Side-chain replacements in a minibinder against a bacterial ArsC family transcriptional regulator

The target is an ArsC family transcriptional regulator from bacteria.

Target sequence: MLFICYPKCTTCQKARKWLEEHKMQYTERNIATNNPTYEELKTWHEKSGLPLKRFFNTSGMIYREMQLKDKLPSMSEEEQLKLLATDGMLVKRPILITEDKVLVGFKEADWDTLERSLQG

Starting binder sequence: SKKRKEELEDKVSDKFYYFMKYLYNFVEDIAKIVKSKKKAEEFKKFFYDLFDKYGNDLELQLKELVIKLN

All structures and binding effects described here are computed, and only experiments could confirm them.

Step 1 makes two replacements in the binder's first helix, p.Lys11Gln and p.Asp14Glu. Lys11 has no lasting contact with the target, while Asp14 forms a salt bridge with target Lys69. The variant is predicted to bind worse than the starting design and is dropped. It cannot be placed reliably on the target. A longer acid may fit Lys69 less well, but the two effects are not separated.

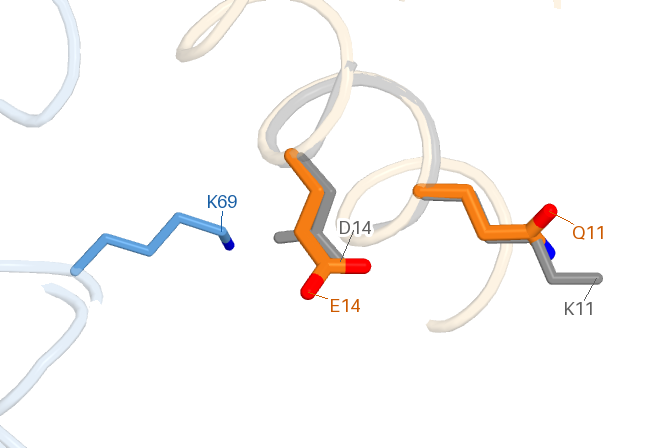
Binder p.Asp14Glu and p.Lys11Gln overlaid on the earlier pose, with old side chains in gray, new ones in orange and target Lys69 in blue. Dashes in these pictures mark polar contacts in a single prediction; the text goes by what most predictions agree on, which may be fewer bonds.

Step 2 pairs p.Met20Gln with p.Lys53His. Met20 rests against target Ser59. Lys53, in the second helix, lies against target Thr10 and hydrogen-bonds to it through its backbone. This pair is predicted to bind far worse and is discarded. No dependable binding arrangement emerges, and either lost nonpolar packing or a disturbed backbone at Thr10 could be responsible.

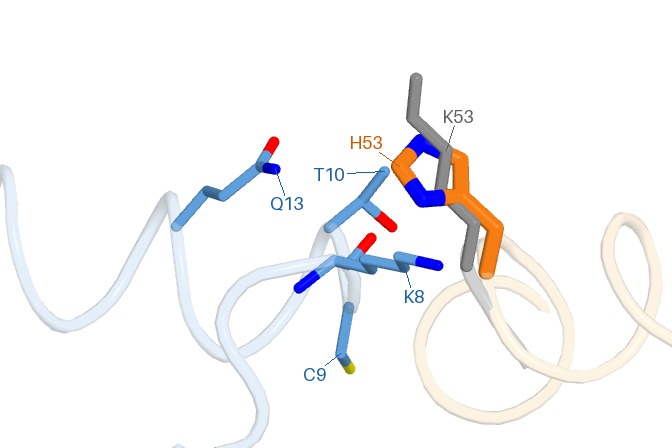
Binder p.Lys53His beside target Lys8, Cys9, Thr10 and Gln13.

Step 3 tries p.Phe47Ile and p.Asn56Asp in the second helix. Phe47 makes no consistent target contact. Asn56 touches target Cys9 and hydrogen-bonds to target Asn57, Ser59, Arg93 and, through its backbone, Thr11. Predicted binding is about the same, so the starting design stays. Asp56 keeps the Cys9 contact and trades the hydrogen bonds for a salt bridge with Arg93, perhaps an even exchange. Binder Glu28 also loses its bridge to target Arg64, and binder Asp57 its packing against target Lys14.

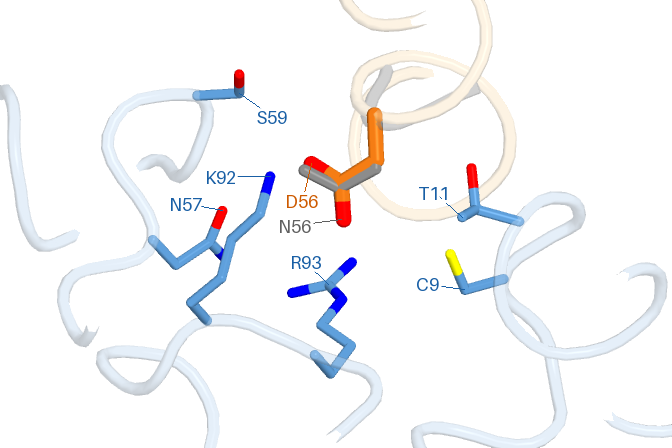
Binder p.Asn56Asp among target Cys9, Asn57, Ser59 and Arg93.

Step 4 combines p.Lys21Gln, p.Glu28Asp and p.Asn56Gln. Lys21 lies against target Arg64, Glu28 forms a salt bridge with that arginine but sits near target Glu65, and Asn56 holds the hydrogen bonds just described. The result is predicted to bind better and becomes the best design so far. Gln21 only grazes Arg64, Asp28 keeps the bridge without crowding Glu65, and Gln56 meets target Lys92 and Arg93, bonding to the latter's backbone. Relief of like-charge repulsion around Arg64 and Glu65 is a plausible reason, though no replacement is tested alone.

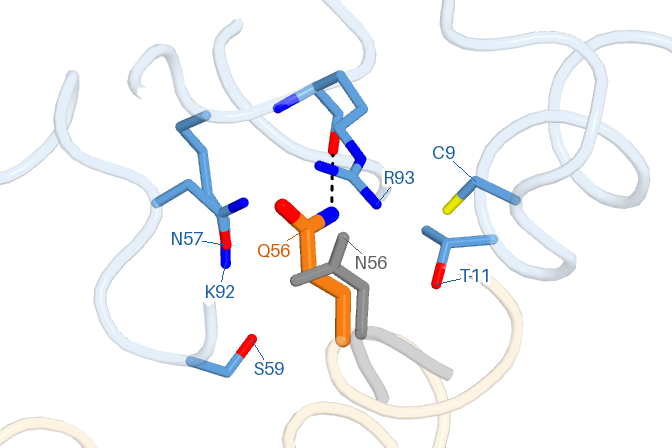
Binder p.Asn56Gln with target Cys9, Ser59, Lys92 and Arg93.

Step 5 makes the single replacement p.Asp57Leu. Binder Asp57 sits against target Thr10 and Lys14, with a hydrogen bond to the first, a salt bridge to the second and a backbone hydrogen bond to target Thr11. With leucine, the design is predicted to bind far worse, so aspartate stays. The variant's position on the target is uncertain, but leucine can supply neither the charge nor a side-chain hydrogen bond, which probably explains the loss.

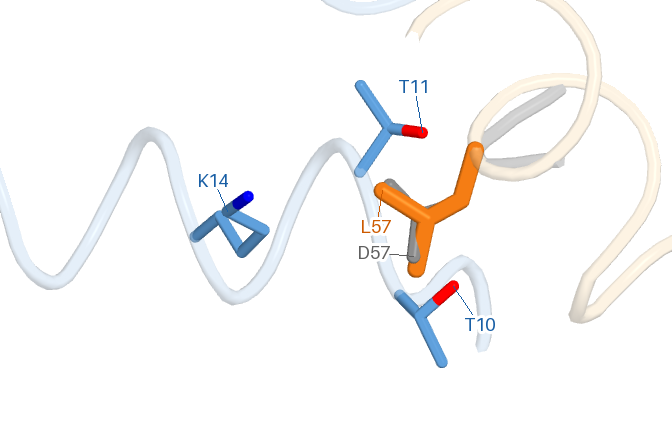
Binder p.Asp57Leu next to target Thr10, Thr11 and Lys14.

Step 6 joins p.Asp14Glu to p.Glu59Lys. Asp14 pairs with target Lys69, and Glu59 lightly brushes target Thr58, Ser59 and Lys92. The variant is predicted to bind far worse and is set aside. It yields no trustworthy complex. A new positive charge near Lys92 may be unwelcome, and a second loss involving Glu14 adds suspicion about the longer acid.

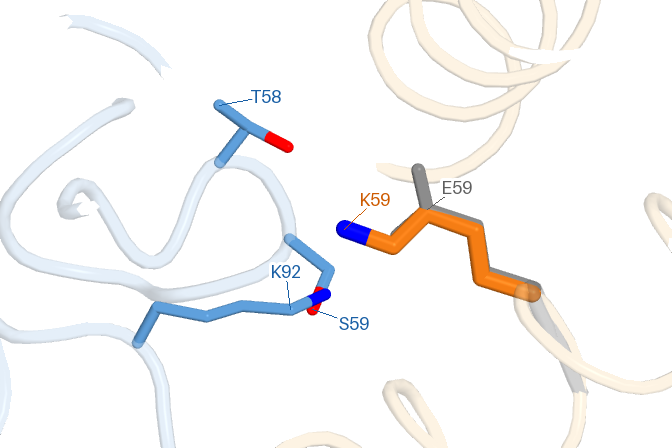
Binder p.Glu59Lys overlaid on the earlier pose, near target Thr58, Ser59 and Lys92.

Step 7 introduces p.Asn25Asp and the reversion p.Gln56Asn. Asn25 hydrogen-bonds to target Arg64, while Gln56 lies against target Lys92 and Arg93. This design is predicted to bind better, and both replacements are carried forward. Asp25 forms a salt bridge with Arg64, Asn56 hydrogen-bonds to target Ser59, and binder Tyr24 gains a bond to the Ser59 backbone. The benefit could come from the added charge pair or from a better fit around Ser59.

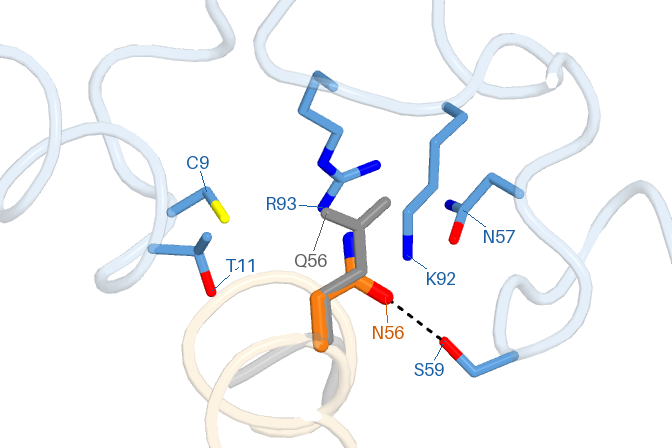
Binder p.Gln56Asn among target Asn57, Ser59, Lys92 and Arg93.

Step 8 tests p.Asp25Asn with p.Glu41Lys. Asp25 bridges to target Arg64, and Glu41 has no regular partner on the target. The variant is predicted to bind about as well as the best design so far and is not adopted. Asn25 returns to a hydrogen bond with Arg64, and Lys41 finds no partner. A neutral group at position 25 thus seems adequate, suggesting that Asn56 mattered in the previous step.

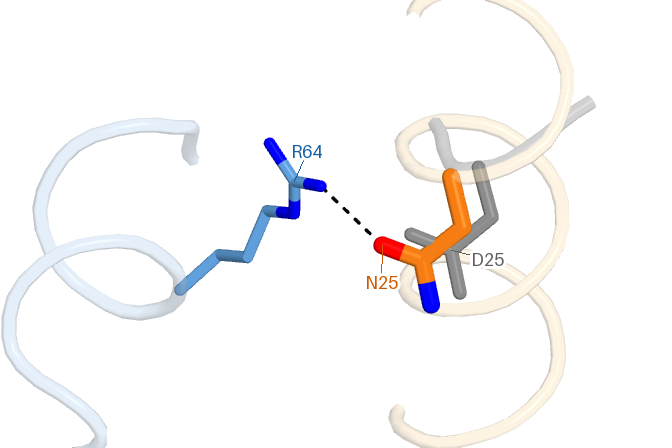
Binder p.Asp25Asn facing target Arg64.

Step 9 brings together p.Gln21Lys, p.Asp25Asn and p.Asn56Asp. Gln21 and Asp25 both engage target Arg64, and Asn56 bonds to target Ser59. The combination is predicted to bind far worse, and none of it is kept. Lys21 lies against Arg64, Asn25 hydrogen-bonds to it, and Asp56 keeps the Ser59 bond while touching target Cys9 and bridging to target Arg93. Binder Tyr24 loses its bond to the Ser59 backbone. Since Asn25 and Asp56 each appeared in a neutral variant, suspicion falls on placing lysine beside arginine while removing a nearby acid.

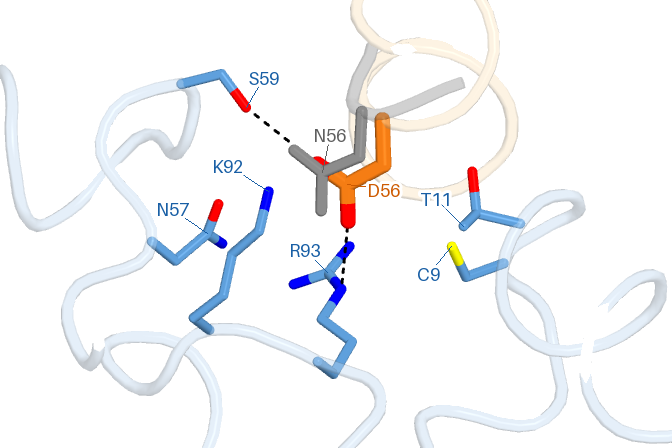
Binder p.Asn56Asp with target Cys9, Ser59 and Arg93.

Step 10 changes one residue of the second helix, p.Gly55Ala. The glycine has no persistent target contact. The alanine version is predicted to bind better and takes over as the best design so far. Ala55 only just reaches target Ser59, which seems too little to explain the gain. Alanine favors a helix more than glycine does, so it may steady the segment carrying binder Asn56 and Asp57.

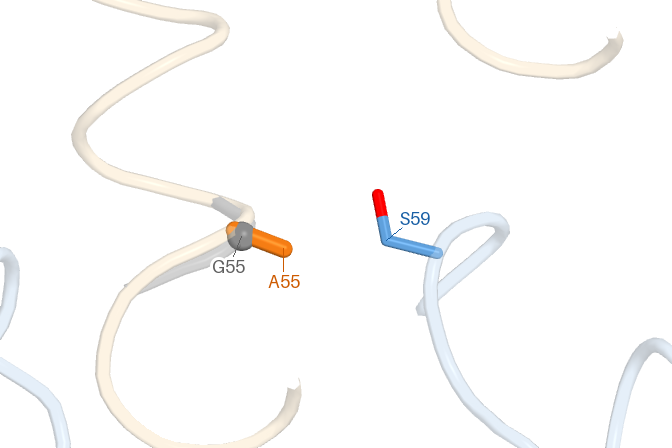
Binder p.Gly55Ala near target Ser59.

Step 11 applies p.Tyr24Met and p.Gln61Glu. Tyr24 lies across target Gly60, Met61 and Arg64 and hydrogen-bonds to the target backbone at Ser59 and Met61. Gln61 skims target Lys14. The design is predicted to bind far worse and is dropped. Met24 keeps the packing but loses the hydrogen bonds. That loss apparently outweighs a new salt bridge from Glu61 to Lys14 and added contacts by binder Tyr18 and Glu59.

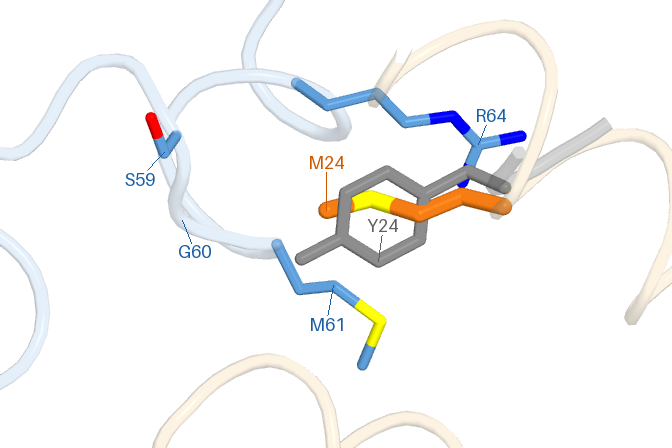
Binder p.Tyr24Met against target Ser59, Gly60, Met61 and Arg64.

Step 12 combines p.Tyr24Gln with p.Asn56Lys. Tyr24 holds the target loop around Gly60, while Asn56 at this stage makes only glancing contacts, including with target Lys92 and Arg93. Predicted binding is far worse, and neither replacement is retained. The modelled placement is too uncertain to read. Glutamine lacks the ring's broad surface, and lysine would bring positive charge to an already basic site, so both may contribute.

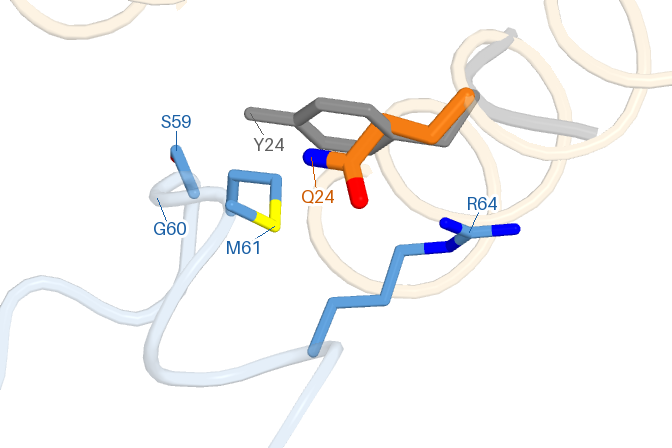
Binder p.Tyr24Gln overlaid on the earlier pose, with target Ser59, Gly60, Met61 and Arg64.

Step 13 makes p.Asp29Asn, at a first-helix position with no sustained target contact. Predicted binding is essentially unchanged, and Asp29 stays. Asn29 does not engage the target either. Binder Asn56, Glu59 and Leu60 pick up contacts with target Asn57, Ser59 and Phe106, respectively, but these seem to bring no net benefit.

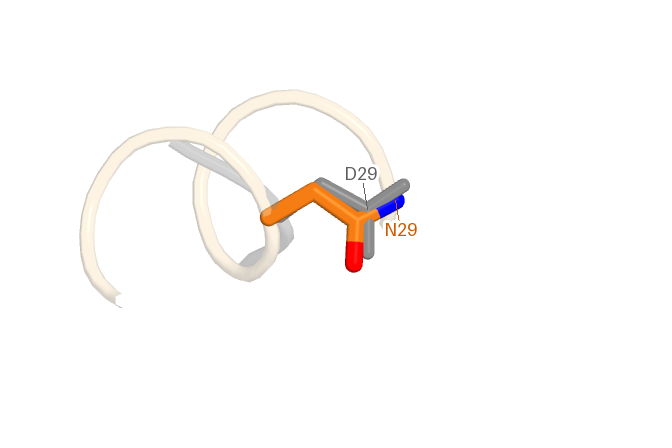
Binder p.Asp29Asn, with no target residue close enough to draw.

Step 14 pairs p.Ser13Thr with p.Leu60Arg. Ser13 has no stable target contact, and Leu60 is at the edge of target Thr11 and Phe106. The pair is predicted to bind better, and both join the best design so far. Thr13 brushes target Thr58, and Arg60 settles against Phe106 despite the like charge of target Lys14 nearby. Binder Asp10 gains a salt bridge with target Arg54, and Asn56 gains hydrogen bonds to target Asn57 and Arg93. The improvement may reflect closer seating of both helices, and neither replacement can take sole credit.

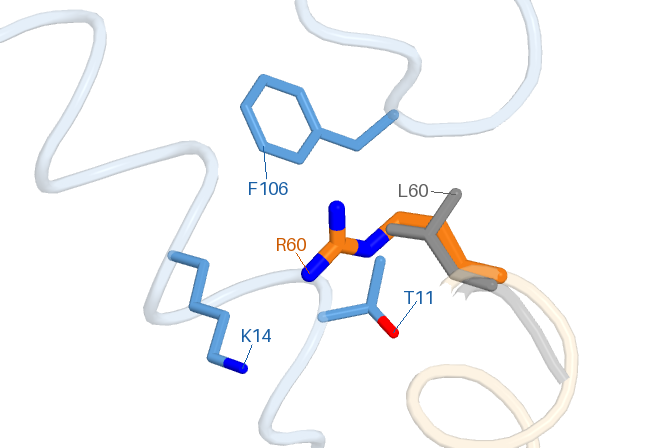
Binder p.Leu60Arg beside target Thr11, Lys14 and Phe106.

Step 15 tries p.Asp10Gln, p.Tyr24Trp and p.Arg60Lys. Asp10 bridges to target Arg54, Tyr24 bonds to the target backbone at Ser59 and Met61, and Arg60 rests on target Phe106. This variant is predicted to bind far worse and is discarded. Gln10 loses the bridge, and Trp24 keeps the packing and the Ser59 bond but not the Met61 bond. Lys60 stays on Phe106 and pairs with target Glu108, while binder Asp52 leaves target Met89 and bridges to target Arg93. The lost interactions presumably matter more than the new ones.

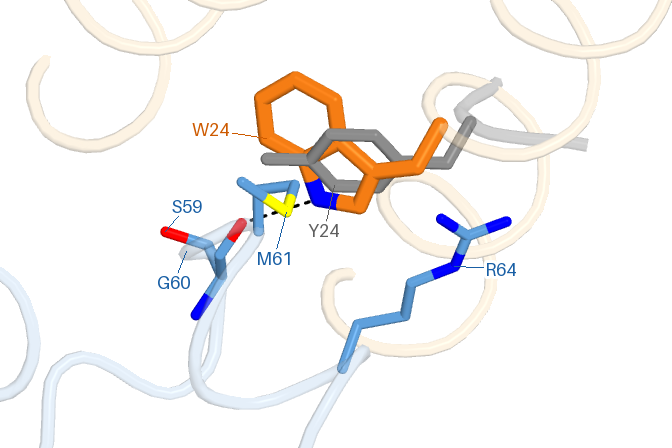
Binder p.Tyr24Trp against target Ser59, Gly60, Met61 and Arg64.

Step 16 introduces p.Gln21Trp and p.Asp52Trp. Gln21 lies along target Arg64 and hydrogen-bonds to it. Asp52 touches target Met89 and bonds through its backbone to target Arg93. The double replacement is predicted to bind far worse and is not kept. No clear docking arrangement results, possibly because bulky rings cannot fit where smaller polar side chains already meet the target.

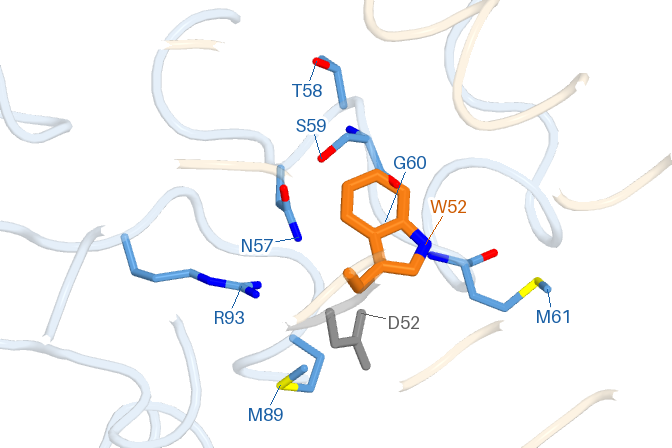
Binder p.Asp52Trp overlaid on the earlier pose, near target Met61, Met89 and Arg93.

Step 17 tests p.Tyr17Trp with p.Lys53His. Tyr17 nestles against target Tyr63 and Lys69, and Lys53 holds target Thr10 by packing and backbone hydrogen bonds. The design is predicted to bind far worse, so both old residues remain. Its contacts cannot be assigned with confidence. Tryptophan may be too large here, but His53 also featured in the loss at step 2 and could be the cause.

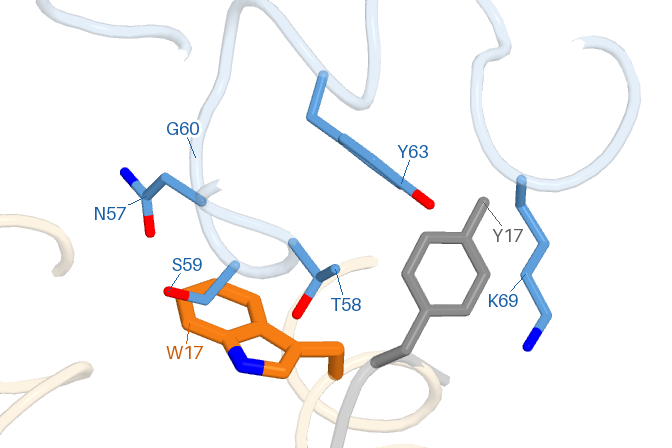
Binder p.Tyr17Trp overlaid on the earlier pose, with target Ser59, Tyr63 and Lys69.

Step 18 makes p.Tyr24Leu and p.Asn56Leu. Tyr24 bonds to the target backbone on either side of Gly60, and Asn56 bonds to target Asn57, Ser59 and Arg93. With the leucines, the binder is predicted to bind far worse, and they are dropped. Leu24 touches target Met61 and Arg64, and Leu56 touches target Cys9, Lys92 and Arg93, but the hydrogen bonds are gone. Covering polar groups without giving them partners is the likely cost.

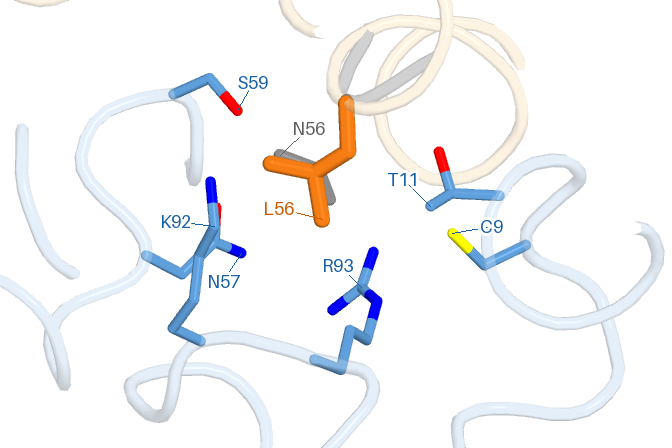
Binder p.Asn56Leu among target Cys9, Asn57, Ser59, Lys92 and Arg93.

Step 19 combines p.Tyr17Asp and p.Asp25Glu. Tyr17 lies against target Tyr63 and Lys69, and Asp25 pairs with target Arg64. The variant is predicted to bind far worse and is set aside. It has no reliable modelled position. Losing the aromatic surface seems more disruptive than lengthening an acid, though the two are not tested separately.

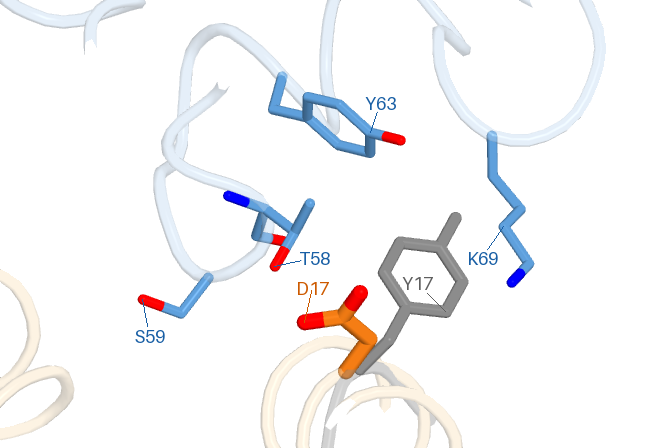
Binder p.Tyr17Asp overlaid on the earlier pose, near target Thr58, Ser59, Tyr63 and Lys69.

The best design overall comes from step 14 and carries p.Ser13Thr, p.Lys21Gln, p.Asn25Asp, p.Glu28Asp, p.Gly55Ala and p.Leu60Arg. It is predicted to bind far better than the starting design, and its interface is modelled with confidence.

Final binder sequence: SKKRKEELEDKVTDKFYYFMQYLYDFVDDIAKIVKSKKKAEEFKKFFYDLFDKYANDLERQLKELVIKLN

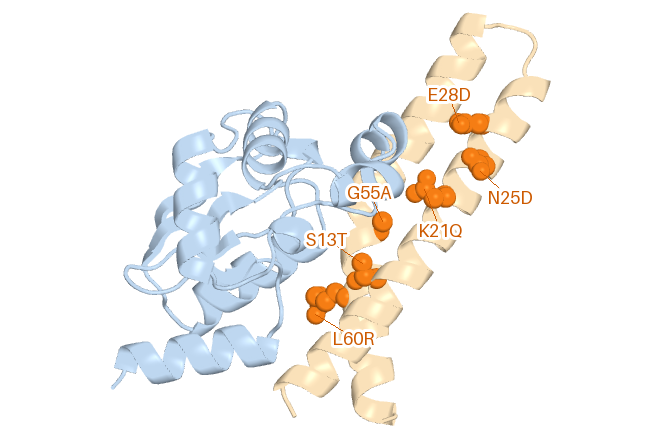
The whole final complex, with the target in pale blue, the binder in pale orange and side chains that differ from the start as orange spheres.

Against this target, the predictions favor a binder that meets basic residues with acids. Binder Glu9, Asp10, Asp14 and Asp57 pair with target Lys107, Arg54, Lys69 and Lys14, respectively, with the most direct evidence for Asp57. Around target Arg64, the favored binder set is a neutral Gln21, a short Asp28 and either aspartate or asparagine at position 25.

They also favor tyrosine at binder position 24, where it combines packing with a bond to the target's Met61 backbone that no substitute is seen to make, and at position 17, against target Tyr63 and Lys69. In the second helix, the preferred design keeps Asp52 and Lys53 with their backbone hydrogen bonds, alanine at 55, a small polar asparagine at 56, and arginine at 60 against target Phe106. Changes to avoid, mostly inferred from combined replacements, are nonpolar side chains at binder positions 56 and 57, positive charge at 21, 56 or 59, glutamate at 14, histidine at 53, and tryptophan where the interface is already closely packed.